Mutations in an antibody Fv modeled against a Thermococcus barophilus protein

The target is the polymerase nucleotidyl transferase domain-containing protein of Thermococcus barophilus.

Target sequence: MLEEVKRIILEESSKLGITVENVILFGSRARGNYRKDSDWDILIIVKEPLSRTEYRELWRRIYEKVELPADILIVSKKDFEKLKGLKGYVYYYASKEGVKI

Starting Fv, numbered sequentially along each chain: VH: EVKLVESGGGLVQPGGSLSLSCAASGFRFGIATMTWVRQPPGKALEWLALISNLTPEVTTEYSASVKGRFTISRDNSQSILYLQMNALRAEDSATYYCTRVKIPFGLPNYWGQGTTLTVSS VL: DIQMTQSPASLSVSVGETVTITCRATKNIRKDLAWYQQKQGRSPQLLVYAASRLADGVPSRFSGSGSGTQFSLRINSLQSEDFGNYYCQHYYDYPTTFGGGTKLEIK

Predicted complex (target, then binder):
Amino acid sequence: MLEEVKRIILEESSKLGITVENVILFGSRARGNYRKDSDWDILIIVKEPLSRTEYRELWRRIYEKVELPADILIVSKKDFEKLKGLKGYVYYYASKEGVKI
Amino acid sequence: EVKLVESGGGLVQPGGSLSLSCAASGFRFGIATMTWVRQPPGKALEWLALISNLTPEVTTEYSASVKGRFTISRDNSQSILYLQMNALRAEDSATYYCTRVKIPFGLPNYWGQGTTLTVSS
Amino acid sequence: DIQMTQSPASLSVSVGETVTITCRATKNIRKDLAWYQQKQGRSPQLLVYAASRLADGVPSRFSGSGSGTQFSLRINSLQSEDFGNYYCQHYYDYPTTFGGGTKLEIK
């Protein structure tokens, strides 16, 4: 299930020349306090910042192939490291509760 | 349970201003992408604005019909979404919906019950 | 801007029938197409996204298909709770626009 999601992420990123550093599951599914209908919160950390066009294209390719009800976010390594300590950003919660997959 | 409750609608004269709010609960508001969508009586849905809190630069997008007149904003500490509406016109009369999007490009999947704005002279 | 042309504007049908609603985009939007149901006096509810994926809790009698510029929503074995308005929406780029709607009425 999550193995297939990771495979799709790595494959589609590679086709676009985008290097993935990590894939993190966070949110209620990572905490174990989810409802049956809860989305899968997935954070993809990429090596280099993406342009808006690159972001939308990668996101679309992954979303079209992933069969889980997933909320997919993509962030550069630089922005993740900058923001992971700040409670106003999703990256704080991903860093505190996230599970590498 | 995701819950979105709009308020602040009413009757306003042309050229007037009004601020809508949307109280959110049941999800982590600060990481959600939120939108406003309106529906004039008996007409189709129209997307208006989107706000995302993914970077230090808060990303907003507006439809051409409201750009420059409407401002979307959020208070993450209170879990409230806002729409400030200025220079109101008769064609702005509609039910206004607060939405949480499933897909970051503005696809609503959770909707409030709506609040109604009437602009008439 | 990308425009969505939805047809038919209305249908009058009986419970148990199968209906198909179509949506056409003015530009190739790949599979970035959603369908919503809106009952009288209620807010819209997401039925289908990514052209063919059912939202959670949506009965399997609903199905979406299409890609590019041509899309369809099919409702098999129509139930009494299925009457209402239906809208398509693209989310390929901003602004995200809706079709004009289809009113599904009981015959």
């Amino acid at each position: 299930m999550l193995e297939e999601v990771k495979r799709i992420i790595l494959e589609e990123s590679s086709k676009l020349g985008i290097t993935v550093e990590n894939v993190i599951l966070f949110g209620s599914r990572a905490r174990g306090n989810y409802r049956k209908d809860s989305d899968w919160d997935i954070l993809i950390i990429v090596k280099e910042p993406l342009s808006r066009t690159e972001y939308r294209e990668l996101w679309r390719r992954i979303y079209e192939k992933v069969e889980l009800p997933a909320d997919i976010l993509i962030v550069s390594k630089k922005d993740f490291e900058k923001l992971k300590g700040l409670k106003g950003y999703v990256y704080y919660y991903a860093s505190k509760e996230g599970v590498k997959i | 349970e995701v819950k979105l409750v709009e308020s602040g609608g009413g009757l306003v004269q042309p050229g007037g201003s009004l601020s809508l709010s949307c109280a959110a609960s049941g999800f982590r508001f600060g990481i959600a992408t939120m939108t406003w969508v309106r529906q004039p009586p008996g007409k189709a849905l129209e997307w208006l604005a989107l706000i995302s809190n993914l970077t230090p630069e808060v990303t907003t997008e507006y439809s051409a019909s409201v750009k420059g007149r409407f401002t979307i904003s959020r208070d993450n500490s209170q879990s409230i979404l806002y729409l400030q509406m200025n220079a109101l016109r008769a064609e702005d009369s509609a039910t206004y919906y607060c939405t949480r999007v499933k897909i970051p490009f503005g696809l609503p999947n959770y909707w409030g019950q709506g609040t109604t704005l009437t602009v008439s002279s | 801007d990308i425009q969505m042309t939805q047809s038919p504007a209305s249908l009058s049908v009986s419970v148990g029938e199968t209906v198909t609603i179509t949506c056409r985009a003015t530009k190739n939007i790949r599979k970035d197409l959603a369908w919503y149901q809106q009952k009288q006096g209620r807010s819209p509810q997401l039925l289908v996204y990514a052209a063919s994926r059912l939202a959670d809790g949506v009965p399997s009698r609903f199905s979406g298909s299409g890609s590019g510029t041509q899309f369809s929503l099919r409702i098999n074995s129509l139930q009494s709770e299925d009457f209402g308005n239906y809208y398509c929406q693209h989310y390929y780029d901003y602004p995200t626009t809706f079709g004009g709607g289809t009113k599904l009425e009981i015959k």

All structures here are computed models, and the binding outcomes are predictions drawn from them rather than measurements.

For heavy K102->G + light D32->E, the model expects binding to fall. In CDR-H3, glycine gives up the lysine's salt bridge to target D39 and only grazes D71. In CDR-L1, glutamate keeps the aspartate's packing and salt bridge with target R60. Either mutation could be responsible, and the starting Fv remains the working design.

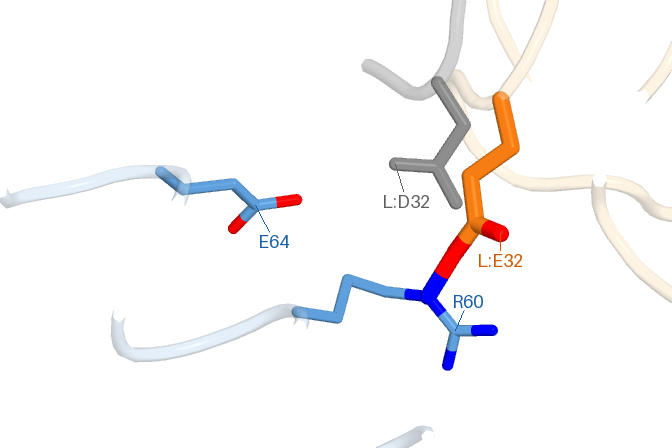
Light D32->E with target R60 and E64, showing the old side chain in gray, the new one in orange and target residues in blue. Here and below, any dashes link polar atoms that lie close in one sampled model; some don't hold up in repeat predictions, and the text doesn't count them.

Against the starting Fv, light D32->L is predicted to bind better. The aspartate paired with target R60 but sat near the like charge of E64, whereas leucine packs against both. Nonpolar contact along this helix, free of repulsion, appears to be worth more than the salt bridge. This becomes the working design.

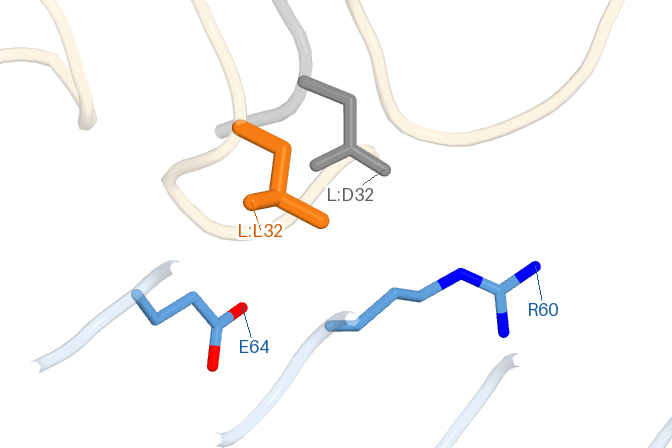
Light D32->L with target R60 and E64.

The predicted call on heavy L54->E + heavy R100->W + light D93->G is a large reduction in binding. Previously, the backbone of heavy L54 hydrogen-bonded to target Y91, heavy R100 formed salt bridges with target D39 and D71, and light D93 paired with target R56 and R60. The variant cannot be placed reliably, so its contacts are unknown. Losing charge partners on both chains is a plausible cause, and the set is dropped.

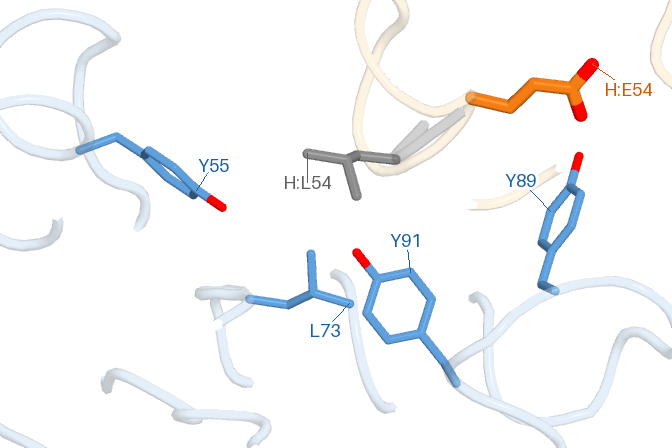
Heavy L54->E with target Y55, L73, Y89 and Y91.

In the heavy R28->H variant, the interaction is predicted to be preserved. Histidine keeps this CDR-H1 position against target Y93, losing both a salt bridge to E97 and an unfavorable approach to R31. The two effects may cancel, and the working design retains arginine.

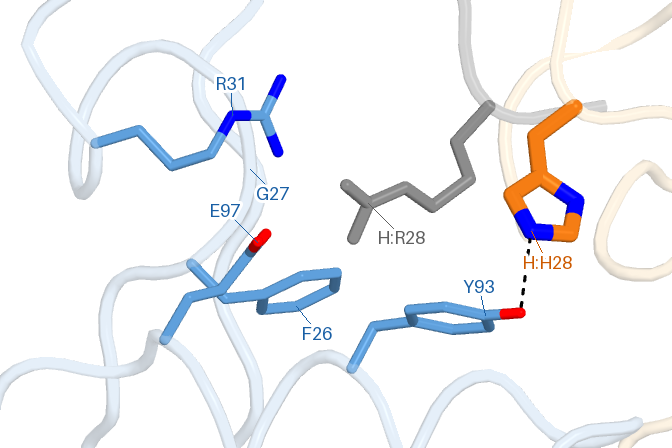
Heavy R28->H with target R31, Y93 and E97.

For light R53->N + light D93->W, the model expects binding to fall sharply. Light R53, in CDR-L2, hydrogen-bonded to the backbone of target E64 and V66 and lay against E67, while the shorter asparagine makes no lasting contact. In CDR-L3, tryptophan rests on target R52 and R56 but forfeits the salt bridges to R56 and R60. Both losses may contribute, and neither mutation is kept.

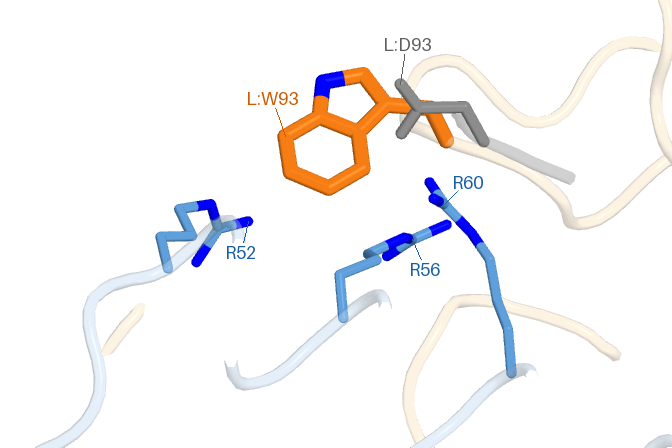
Light D93->W with target R52, R56 and R60.

The set heavy P104->K + light Y92->D is predicted to outperform the working design. Where proline only brushed target W59, lysine hydrogen-bonds to Y55 and packs against Y55 and L73. Its backbone, which unlike proline's carries an amide hydrogen, bonds to target D71. Light D92 trades tyrosine's packing on target R60 for a salt bridge and adds a backbone hydrogen bond to R56. Light L32 also gains contact with target W59 and Y63. The credit cannot be divided, and both mutations are carried forward.

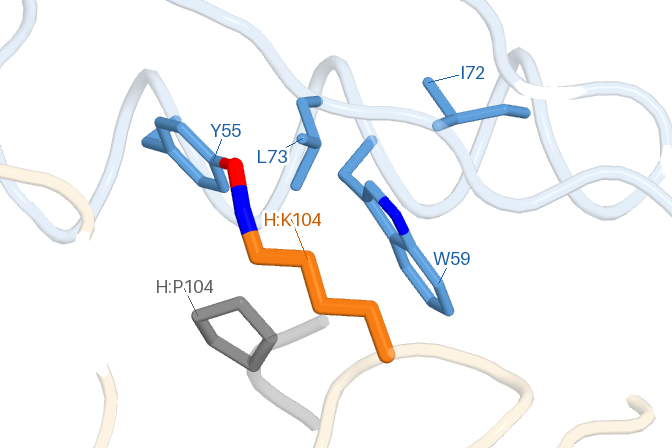
Heavy P104->K, with the old binder laid onto the new pose, beside target Y55, W59, I72 and L73.

The predicted call on light R30->S + light Y94->Q is little change in binding. Serine replaces arginine's salt bridges to target E57 and E64 with a hydrogen bond to E64. Tyrosine hardly reached target R52, and glutamine finds no steady partner. Those salt bridges may be dispensable, although new CDR-H3 packing could mask a cost. The working design is unchanged.

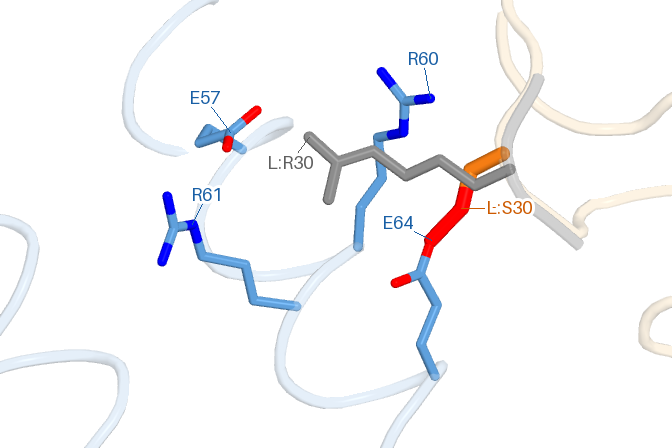
Light R30->S with target E57, R60, R61 and E64.

In the heavy N53->L + light R30->D + light D93->W variant, the interaction is predicted to weaken. Heavy L53 packs on target V90 but cannot make asparagine's hydrogen bond to the G88 backbone. Light D30 pairs with target R60 instead of E57 and E64. Light W93 again substitutes packing for salt bridges, here to target R52 and R56. Its recurrence makes tryptophan a suspect without isolating it, and the set is discarded.

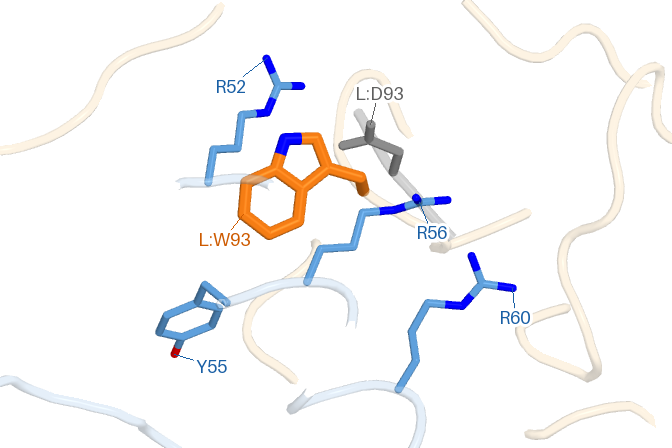
Light D93->W with target R52, Y55, R56 and R60.

For heavy T55->L, the model expects binding to hold. Both side chains merely skim target L83 and Y89, with leucine also approaching D79. This CDR-H2 position seems too peripheral for extra hydrophobic surface to help, and threonine stays.

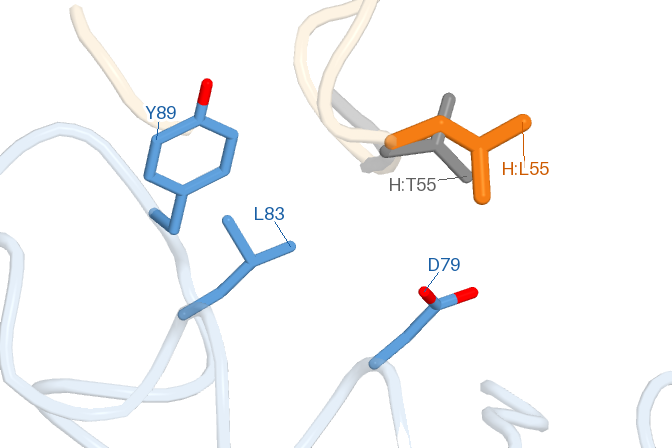
Heavy T55->L with target D79, L83 and Y89.

Against the working design, light L32->N is predicted to bind far less well. Leucine was nestled against target W59, R60 and Y63, while the asparagine variant yields no trustworthy pose. Because the two side chains are similar in size, the likely problem is a polar amide on a largely aromatic patch. Leucine is retained.

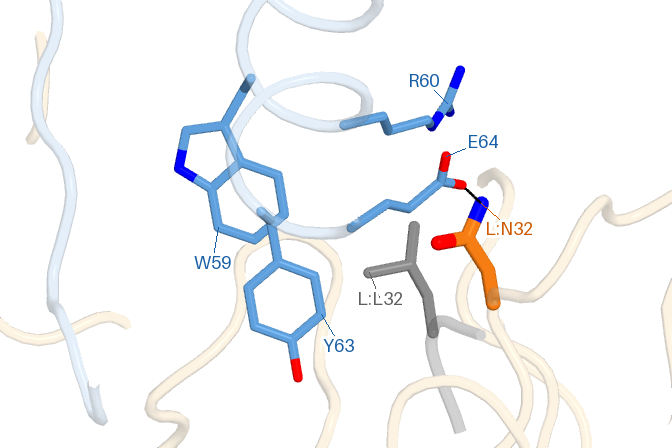
Light L32->N with target W59, R60, Y63 and E64.

The predicted call on heavy A32->R is enhanced binding. Alanine made no consistent contact from CDR-H1, but arginine reaches target D71, on a strand, and forms a salt bridge. Heavy K102 also settles against D71, heavy I103 against target F26, and heavy P56 against target Y89. A long cationic side chain appears to suit this acidic site, and the mutation joins the working design.

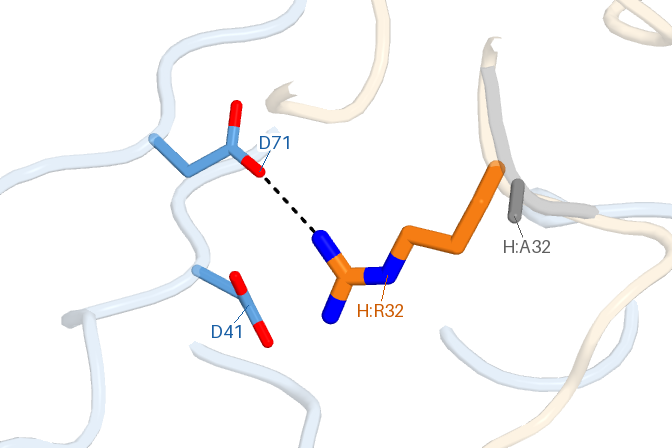
Heavy A32->R with target D41 and D71.

In the heavy I103->S + heavy K104->G + light R30->Y variant, the interaction is predicted to be maintained. Heavy S103 loses isoleucine's packing on target F26, D71 and L73 but keeps the backbone hydrogen bond to D71. Heavy G104 gives up lysine's packing on target Y55 and L73. Light Y30 still lies on target R60, without the salt bridges to E57 and E64. Such tolerance suggests that the CDR-H3 tip relies substantially on its backbone, though a new salt bridge from light D92 to target R56 may compensate. The set is not adopted.

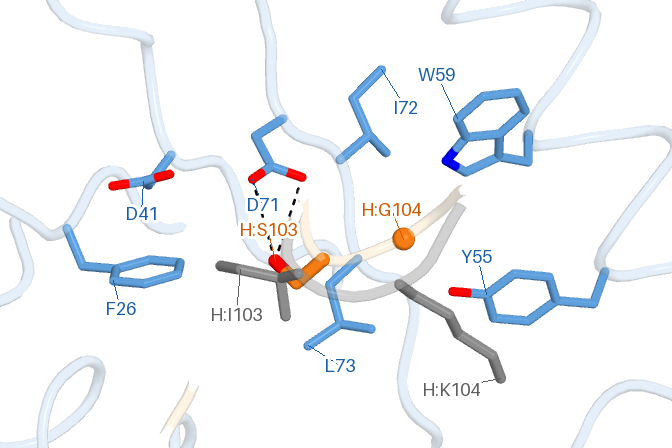
Heavy I103->S + heavy K104->G with target F26, Y55, W59, D71 and L73.

For heavy G30->N, the model expects binding to stay level. Glycine and asparagine alike make only glancing contact with target G88, so the added amide apparently contributes little here. The working design keeps glycine.

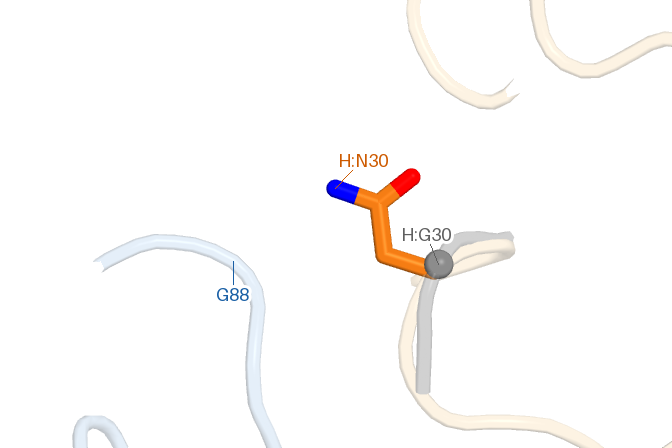
Heavy G30->N with target G88.

The set heavy G30->N + heavy K102->N + heavy K104->G is predicted to outperform the working design. Heavy N30 now hydrogen-bonds to the backbone of target G88. Heavy N102 still packs on target D71 without lysine's salt bridge to D39, and heavy G104 exchanges packing on target Y55 and L73 for a backbone hydrogen bond to D71. Since G30->N alone was neutral, the gain probably needs at least one CDR-H3 change, perhaps because smaller residues let the loop fit the strand better. All three are carried forward.

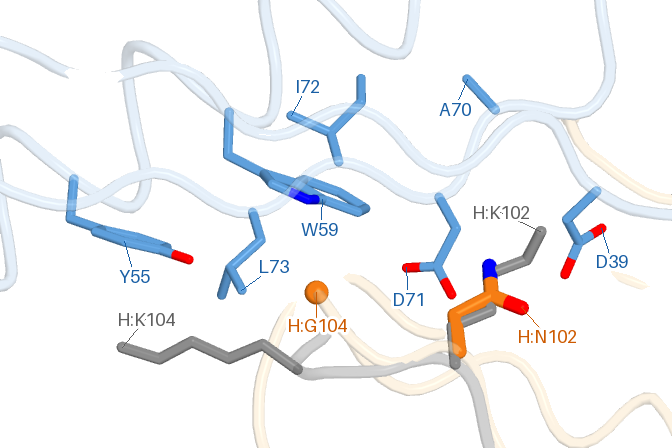
Heavy K102->N + heavy K104->G with target D39, Y55, W59, D71 and L73.

The predicted call on heavy R32->K + heavy F105->M + light D93->Y is reduced binding. Heavy K32 keeps the salt bridge to target D71 and adds one to D41. Heavy M105, however, loses phenylalanine's packing on target R56 and W59. Light Y93 hydrogen-bonds to target R52 and lies against R52 and R56, but the salt bridges to R52 and R60 disappear, as do the backbone hydrogen bonds of neighboring light D92. The missing ring and acid are the likelier causes, and the set is not kept.

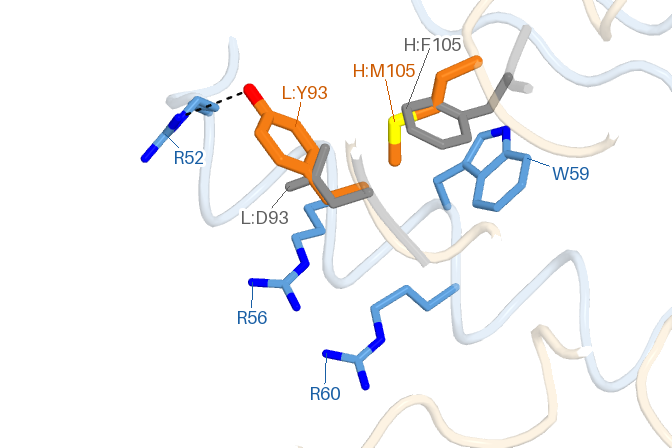
Light D93->Y + heavy F105->M with target R52, R56, W59 and R60.

The best design overall carries heavy G30->N + heavy A32->R + heavy K102->N + heavy P104->G + light D32->L + light Y92->D. It has a confidently modeled interface and is predicted to bind far better than the starting Fv.

Final sequence: VH: EVKLVESGGGLVQPGGSLSLSCAASGFRFNIRTMTWVRQPPGKALEWLALISNLTPEVTTEYSASVKGRFTISRDNSQSILYLQMNALRAEDSATYYCTRVNIGFGLPNYWGQGTTLTVSS VL: DIQMTQSPASLSVSVGETVTITCRATKNIRKLLAWYQQKQGRSPQLLVYAASRLADGVPSRFSGSGSGTQFSLRINSLQSEDFGNYYCQHYDDYPTTFGGGTKLEIK

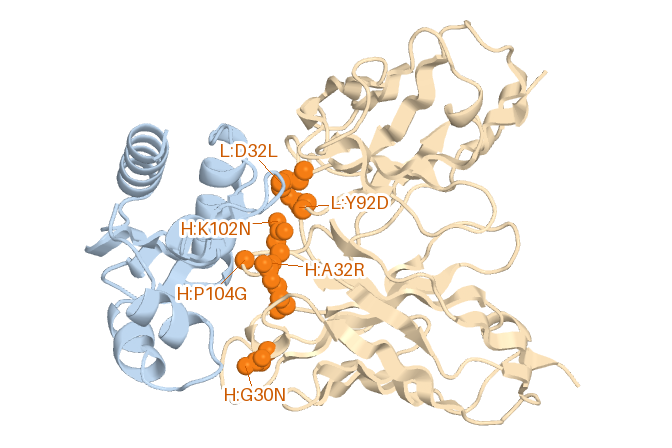
The whole final complex, with the target in pale blue, the binder in pale orange and side chains that differ from the start as orange spheres.

The predictions favor a hydrophobic side chain at light 32, against target W59, R60 and Y63, and a long cation at heavy 32, paired with target D71. These are the two gains traced to single mutations. Evidence from combined mutations also favors acids at light 92 and 93 facing target R52, R56 and R60, an aromatic ring at heavy 105 against target R56 and W59, and a long hydrogen-bond donor at light 53. A CDR-H3 with asparagine at heavy 102 and glycine at 104, bonding to target D71 through its backbone, also fares well. Heavy 28 and 55 and light 30 and 94 appear more permissive. The clearest thing to avoid is a polar residue at light 32. Replacing light D93 also warrants caution, since every design that does so is predicted to bind less well, although always alongside other mutations.